Client: The target is 4-coumarate--CoA ligase from Mesangiospermae.

Target sequence: MGQTKFLHASCMVQVPPAELEHLLQTHPNIIEAAVVPYPNEEAGQVPVAFVVRLLDSTVSESQLMEFVAQQVAPYKRIHHVLFVNSIQKNAAGKILRKDLVRLATLKINSKL

Starting antibody Fv: VH: EVQLVESGGGLVQPGGSLRLSCAASGFTLSDHWMSWVRQAPGKGLEWVSVIDQDGDTNYADSVKGRFTISRHNSKNTLYLQMNSLRAEDTAVYYCARLASKRAVWGQGTTVTVSS VL: DIVMTQSPSFLSASVGDRVTITCRASQGVNSYYFAWYQQKPGKAPKLLIYAASRLQSGVPSRFSGSGSGTEFTLTISSLQPEDFATYYCQQEDYSGRTTFGQGTKLEIK

Co-folded model of the target and the binder:
């Protein structure tokens, strides 16, 4: 009986959001990024980024995904980028990740 | 090095016309929103106009209908055509990329509207 | 258009002072597209703070920004001789329109 090794390359448990957020913020056209887990049938969860970009930037989802993919291991790669006007934070300045996960579900499903 | 250099300023009579130029180097002008900002002697900064990547434009109310922003992509040059000039248009005119952390300003060119 | 009103318009201070400049917008602005500029005579404006609170590269850490909505603040924690200049707040919107405050001239006492 053959054994199948299960690859967890996109599992959010193994990828701290801050690493991908800091990397995205090094991009000259990005002001701020928030990375959240998103459900995926194959991997369980994958990284999804919310990005506030410069007003005049035309940087695309695919360009940012490639920017990240060139600099991280395959399991850290971002599966979607969602452009937003602001990233919600609490009074202490912490990103409201649960709200962003809900927003990601709505935005990604509406494109289907 | 990213740089913006304005030219074409000078002395002009009221009702006259001038065209300002702004040569960009170190980046592609048409990839950005590009703006003109002016400053009258001893006064503050006043935004004048912007052109976006698609060539769509916007103007301050004080210049709308008299000024036209444009660019020539192969020359990497921004222009401001100024018609029906008035004394209150007297200012240093800056070419600028105002996009946040990527902001870039030229040195300015002086326009004087006087009889 | 959004009107940006700075307070004070003129400020006299000594080296080592803590100074605060405020900017009030006539309606709410997106803090990610709010900035502070410094301008010295005969020079183009220089970006100090972007996204309301983020320090531009090469700007000393004695400069800080805060605020959201209609109220924004620039603070210099310990004034240095090179900080005597005019300061402007600025906002951009999605239509490409930009507004500057009237300026705050900071002079040596």
């Amino acid at each position: 009986m053959g054994q199948t090794k299960f690859l967890h390359a996109s599992c959010m448990v193994q990828v701290p959001p801050a690493e991908l957020e800091h990397l995205l913020q090094t991009h000259p056209n990005i002001i701020e990024a928030a990375v959240v887990p998103y459900p995926n049938e194959e991997a369980g969860q994958v990284p999804v980024a919310f990005v506030v970009r410069l007003l005049d930037s035309t940087v695309s989802e695919s360009q940012l995904m490639e920017f990240v993919a060139q600099q991280v291991a395959p399991y850290k790669r971002i599966h979607h980028v969602l452009f937003v006007n602001s990233i919600q934070k609490n009074a202490a300045g912490k990103i409201l990740r649960k709200d962003l996960v809900r927003l990601a579900t709505l935005k990604i499903n509406s494109k289907l | 090095e990213v740089q913006l250099v304005e030219s074409g300023g000078g002395l002009v009579q009221p009702g006259g016309s001038l065209r300002l130029s702004c040569a960009a180097s170190g980046f592609t002008l048409s990839d950005h929103w590009m703006s003109w900002v002016r400053q009258a002697p001893g006064k503050g900064l006043e935004w004048v106009s912007v052109i976006d990547q698609d060539g769509d434009t916007n103007y301050a109310d004080s210049v709308k209908g008299r000024f036209t922003i444009s660019r020539h992509n192969s020359k990497n040059t921004l222009y401001l055509q100024m018609n029906s000039l008035r004394a209150e248009d007297t200012a240093v005119y800056y070419c600028a990329r105002l996009a946040s952390k990527r902001a870039v300003w030229g040195q300015g060119t002086t326009v004087t509207v006087s009889s | 258009d959004i009107v940006m009103t700075q307070s004070p318009s003129f400020l006299s201070a000594s080296v080592g002072d803590r100074v605060t400049i405020t900017c009030r917008a006539s309606q709410g602005v997106n803090s990610y597209y709010f900035a502070w500029y410094q301008q010295k005579p005969g020079k183009a404006p220089k970006l100090l703070i972007y996204a309301a609170s983020r320090l531009q590269s090469g700007v000393p850490s004695r400069f800080s920004g805060s605020g959201s909505g209609t109220e924004f603040t620039l603070t210099i924690s310990s004034l240095q001789p090179e900080d005597f200049a005019t300061y402007y707040c600025q906002q951009e919107d999605y239509s490409g329109r930009t507004t500057f405050g009237q300026g705050t001239k900071l002079e040596i006492k």

Consultant: Every structure and effect I describe comes from a computed prediction, not a measurement.

Client: Numbering sequentially along the heavy chain (HC) and light chain (LC), would LC Y32D make a stronger or a weaker candidate?

Consultant: Far weaker, the predictions suggest. This CDR-L1 tyrosine rests against target I31, E32, V52 and S86 and hydrogen-bonds to target E32. With aspartate, the antibody cannot be placed reliably. Such a short side chain probably cannot replace the ring's fit.

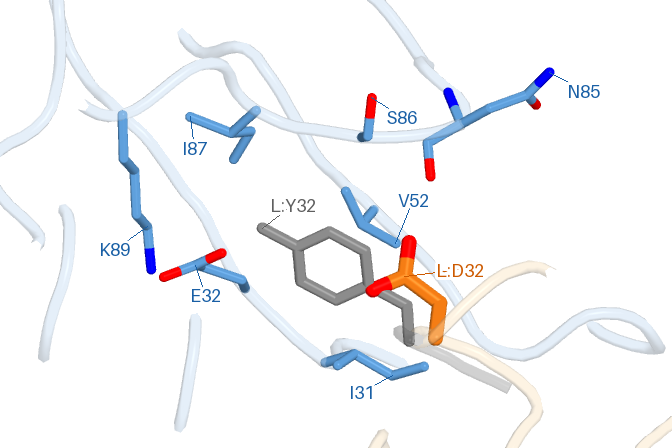
LC Y32D overlaid on the earlier pose near target I31, E32, V52 and S86, with the old side chain gray, the new one orange and target residues blue. The close-ups each come from a single predicted structure, whose polar contacts are dashed; the description keeps to bonds found in a majority of the models.

Client: Does HC K101H reduce binding?

Consultant: Yes, predicted binding falls sharply. The CDR-H3 lysine lies against target P28 and hydrogen-bonds to the backbone of target H27 and I30. The variant has no dependable pose. Histidine, shorter and usually uncharged, presumably cannot reach and satisfy those backbone oxygens.

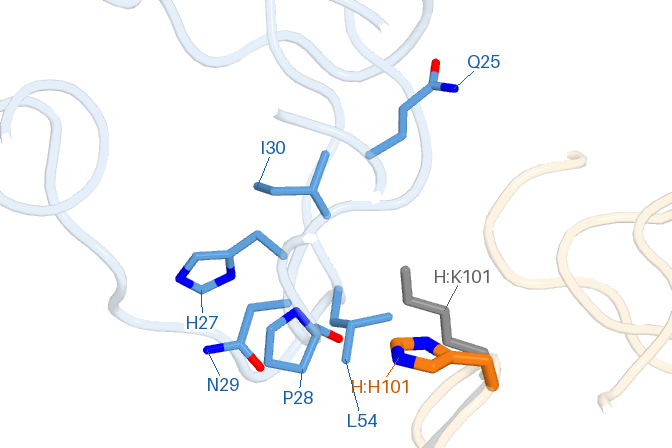
HC K101H overlaid on the earlier pose near target H27, P28 and I30.

Client: After HC W33P, does the antibody bind more or less avidly?

Consultant: Much less avidly, by prediction. The CDR-H1 tryptophan covers target L55 and D56, and its backbone hydrogen-bonds to D56. With proline, no convincing complex emerges. Proline lacks both the broad ring and a backbone NH, and either loss could matter.

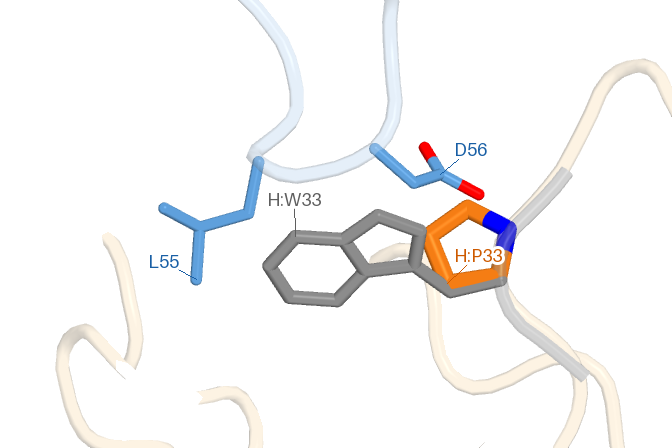
HC W33P overlaid on the earlier pose beside target L55 and D56.

Client: What would you expect from HC A99S?

Consultant: Expect stronger binding, probably. The CDR-H3 alanine only grazes target L54 and D56, whereas serine hydrogen-bonds to D56. Its hydroxyl seems to give that acidic residue a partner while adding little bulk. This becomes the working design.

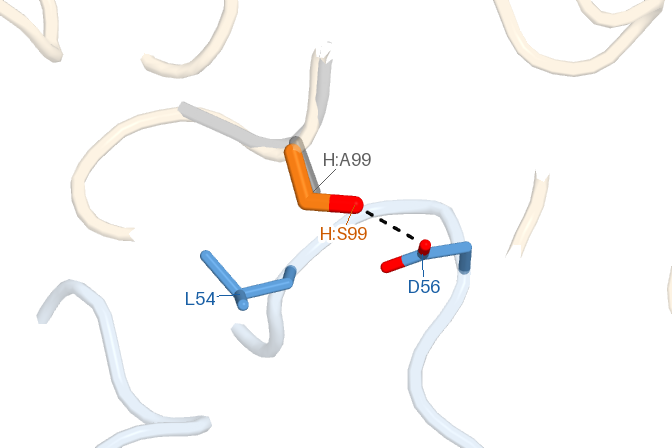
HC A99S with target L54 and D56.

Client: Should I expect HC D52L+Q53L to boost binding?

Consultant: Yes, a boost is predicted. In CDR-H2, position 52 has no persistent target contact as either residue. Position 53 gives up a hydrogen bond to the backbone of target D56, and its leucine only brushes D56 and T58. Elsewhere, LC R54 settles against target E32. These contacts don't clearly explain the gain, and this variant alone cannot divide the credit. Both substitutions join the working design.

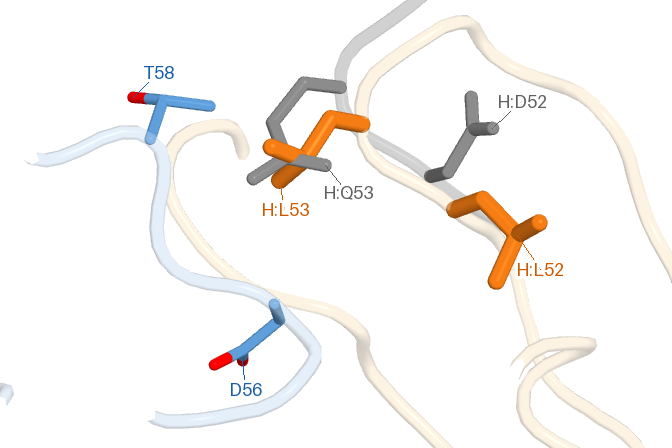
HC D52L+Q53L with target D56 and T58.

Client: Would HC S100P be a stronger or a weaker candidate?

Consultant: Weaker, the modelling suggests. The CDR-H3 serine lightly touches target I31 and L54. Proline sits more fully against L54, and HC R102 gains a salt bridge to target D56, so the contacts don't account for the decline. Proline may constrain the loop unfavorably. Serine stays.

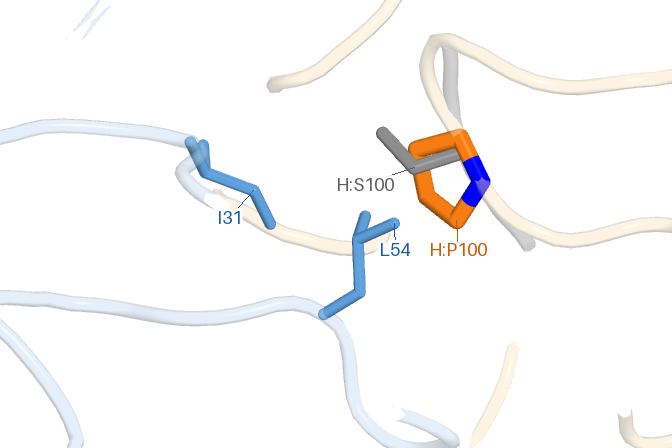
HC S100P with target I31 and L54.

Client: Does LC N30V reduce binding?

Consultant: Yes, the computed drop is large. The CDR-L1 asparagine hydrogen-bonds to the backbone of target N85, and with valine the pose becomes uncertain. Valine's side chain cannot make that bond, and its branching may also suit the loop poorly.

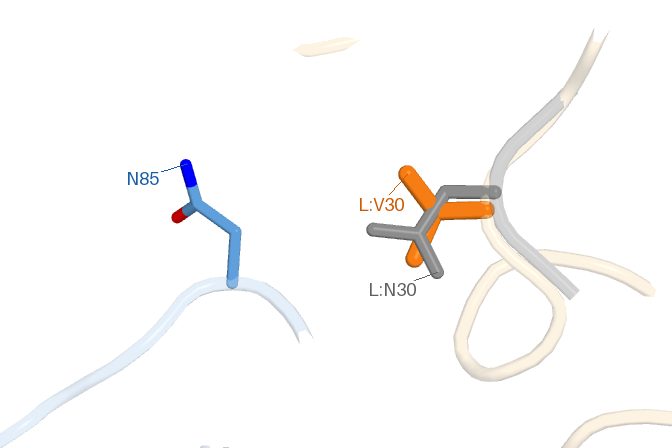
LC N30V overlaid on the earlier pose beside target N85.

Client: After HC L53Q, is binding more or less avid?

Consultant: Apparently neither; predicted binding looks unchanged. Where leucine skims target D56 and T58, the restored glutamine lies against D56 and regains its backbone hydrogen bond. Since that makes little difference, HC D52L probably supplied the earlier gain, perhaps by removing a negative charge from the vicinity of target D56. The working design keeps both leucines.

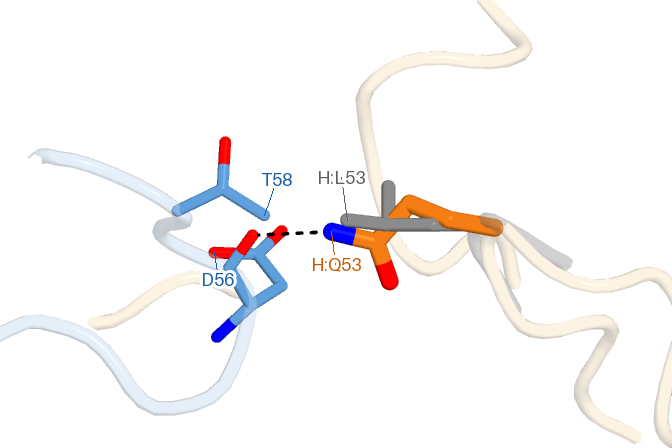
HC L53Q with target D56 and T58.

Client: What would you expect from LC E92Q?

Consultant: Expect stronger binding, most likely. Both residues at this CDR-L3 position rest against target L55, so no new contact explains it. A neutral amide is plausibly easier to bury beside leucine than a charged carboxylate. Glutamine enters the working design.

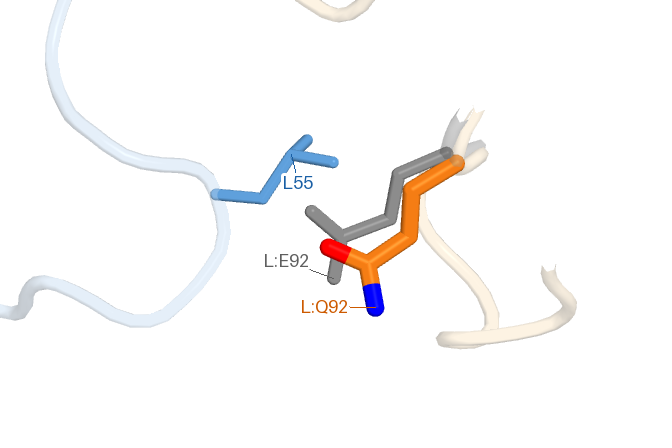
LC E92Q with target L55.

Client: Should I expect LC Y32G to boost binding?

Consultant: No, expect a steep decline. The ring's packing and its hydrogen bond to target E32 disappear, leaving glycine in glancing contact with target I31, N85 and S86. HC S100 now leans on target I31, LC N30 on target N85 and LC Y33 on target V52, but these apparently cannot make up for the missing ring.

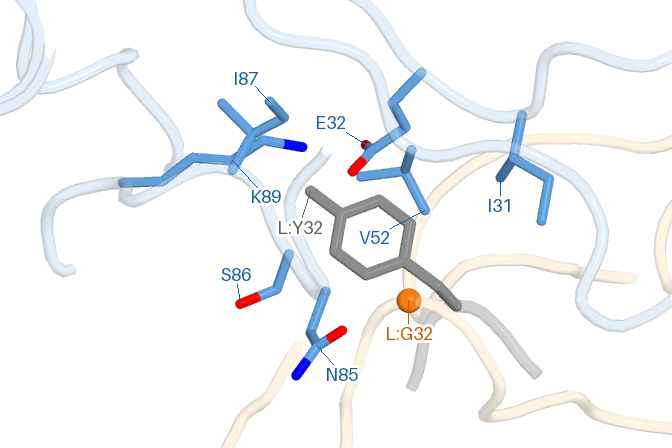
LC Y32G with target I31, E32, V52, N85 and S86.

Client: Would LC Y32R be a stronger or a weaker candidate?

Consultant: Weaker, according to the prediction. Arginine keeps tyrosine's contacts with target I31, V52 and S86, forms a salt bridge with target E32 and hydrogen-bonds to the backbone of target I87. However, LC R54 stops nestling against target E32. Complementary charge seems not to compensate for losing a flat, rigid ring.

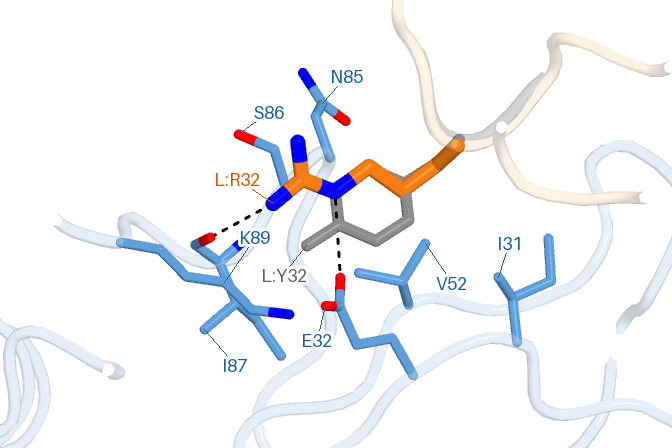
LC Y32R with target I31, E32, V52, S86 and I87.

Client: Does LC Y32E reduce binding?

Consultant: Yes, it is predicted to. Glutamate still meets target E32, V52 and S86, but loses tyrosine's hydrogen bond and its contact with target I31, and brings a negative charge close to target E32. It fares better than aspartate or glycine, perhaps because its length preserves some packing.

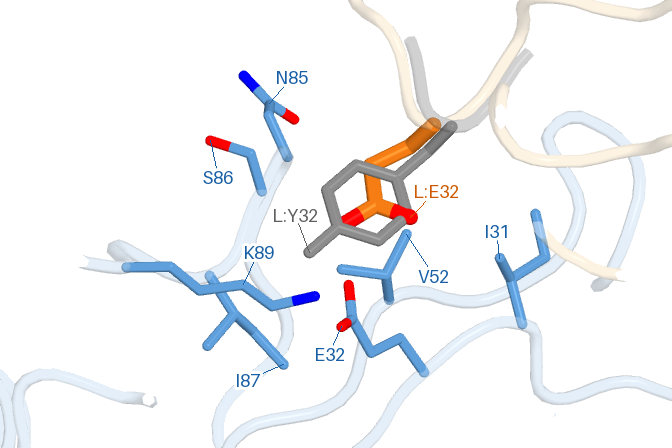
LC Y32E with target I31, E32, V52 and S86.

Client: After LC Y32W, is binding more or less avid?

Consultant: Far less avid, the modelling indicates. Tryptophan retains tyrosine's packing partners and extends to target I87 and K89, but loses the hydrogen bond to target E32. LC R54 no longer rests on that glutamate and ends up near the like-charged target K89. The site seems to need tyrosine's particular size and hydroxyl, beyond simply an aromatic ring. Tyrosine stays.

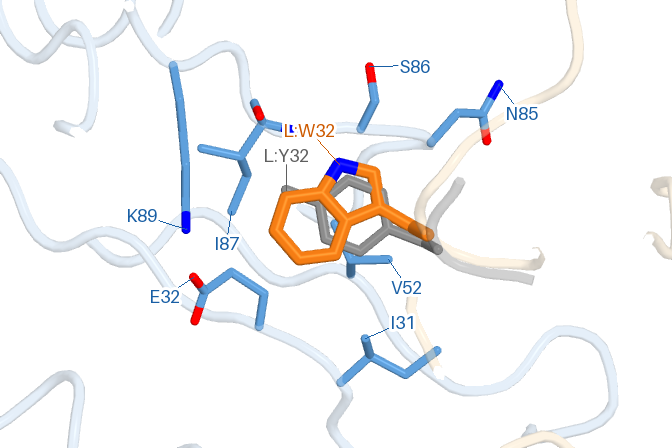
LC Y32W with target I31, E32, V52, S86, I87 and K89.

Client: What would you expect from LC D93G?

Consultant: Expect roughly unchanged binding. At this CDR-L3 position, aspartate and glycine both only skirt target L55, so the side chain probably contributes little. LC R54 loses its hydrogen bond to the backbone of target I31, with no evident net cost. The working design keeps aspartate.

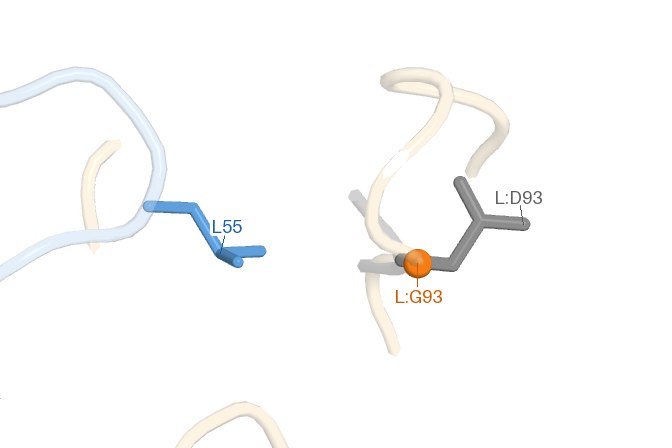
LC D93G with target L55.

Client: Should I expect LC Y94F to boost binding?

Consultant: No, expect essentially no change. This CDR-L3 tyrosine lies against target L55, and the hydrogen bond it makes to target N85 in the starting design is already absent from the working design. Phenylalanine contacts both L55 and N85. The hydroxyl appears dispensable, and the substitution is not carried forward.

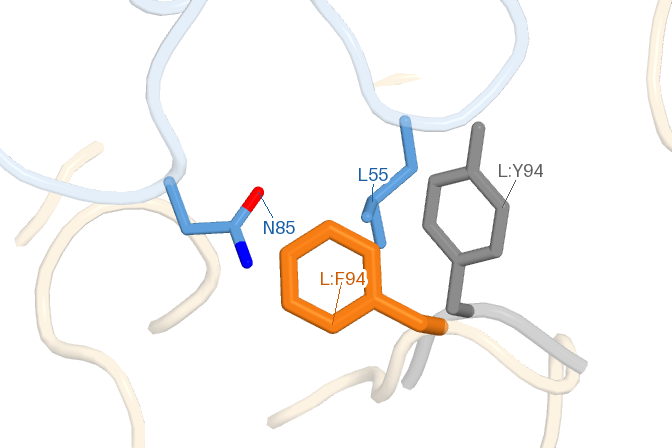
LC Y94F with target L55 and N85.

Client: Which design comes out best overall?

Consultant: The one carrying HC D52L+Q53L+A99S and LC E92Q. Its predicted binding is far better than the starting design's, and its interface is modelled with confidence.

Final sequence: VH: EVQLVESGGGLVQPGGSLRLSCAASGFTLSDHWMSWVRQAPGKGLEWVSVILLDGDTNYADSVKGRFTISRHNSKNTLYLQMNSLRAEDTAVYYCARLSSKRAVWGQGTTVTVSS VL: DIVMTQSPSFLSASVGDRVTITCRASQGVNSYYFAWYQQKPGKAPKLLIYAASRLQSGVPSRFSGSGSGTEFTLTISSLQPEDFATYYCQQQDYSGRTTFGQGTKLEIK

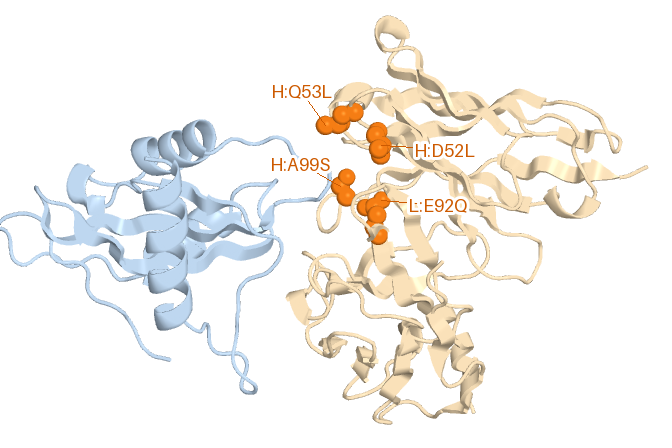
The whole final complex, with the target pale blue, the antibody pale orange and the side chains that differ from the start as orange spheres.

Client: So what does this target want from a binder?

Consultant: The predictions favor tyrosine at LC 32, fitted against target I31, E32, V52 and S86. They also favor polar side chains that reach the target's backbone: lysine at HC 101 for H27 and I30, and asparagine at LC 30 for N85.

Around target L55 and D56, they favor tryptophan at HC 33, a small hydrogen-bond donor at HC 99, neutral glutamine at LC 92 and probably leucine over aspartate at HC 52. HC R102 meets target P28, N29 and L54, LC Y33 meets target I31 and R53 to L55, and LC R54 pairs with target E32, though no variant probes those three positions directly. HC 53, LC 93 and LC 94 tolerate the alternatives tried.

The predictions argue against proline at HC 33 or HC 100, histidine at HC 101, valine at LC 30, and smaller, bulkier or charged replacements for LC Y32, even those that add contacts.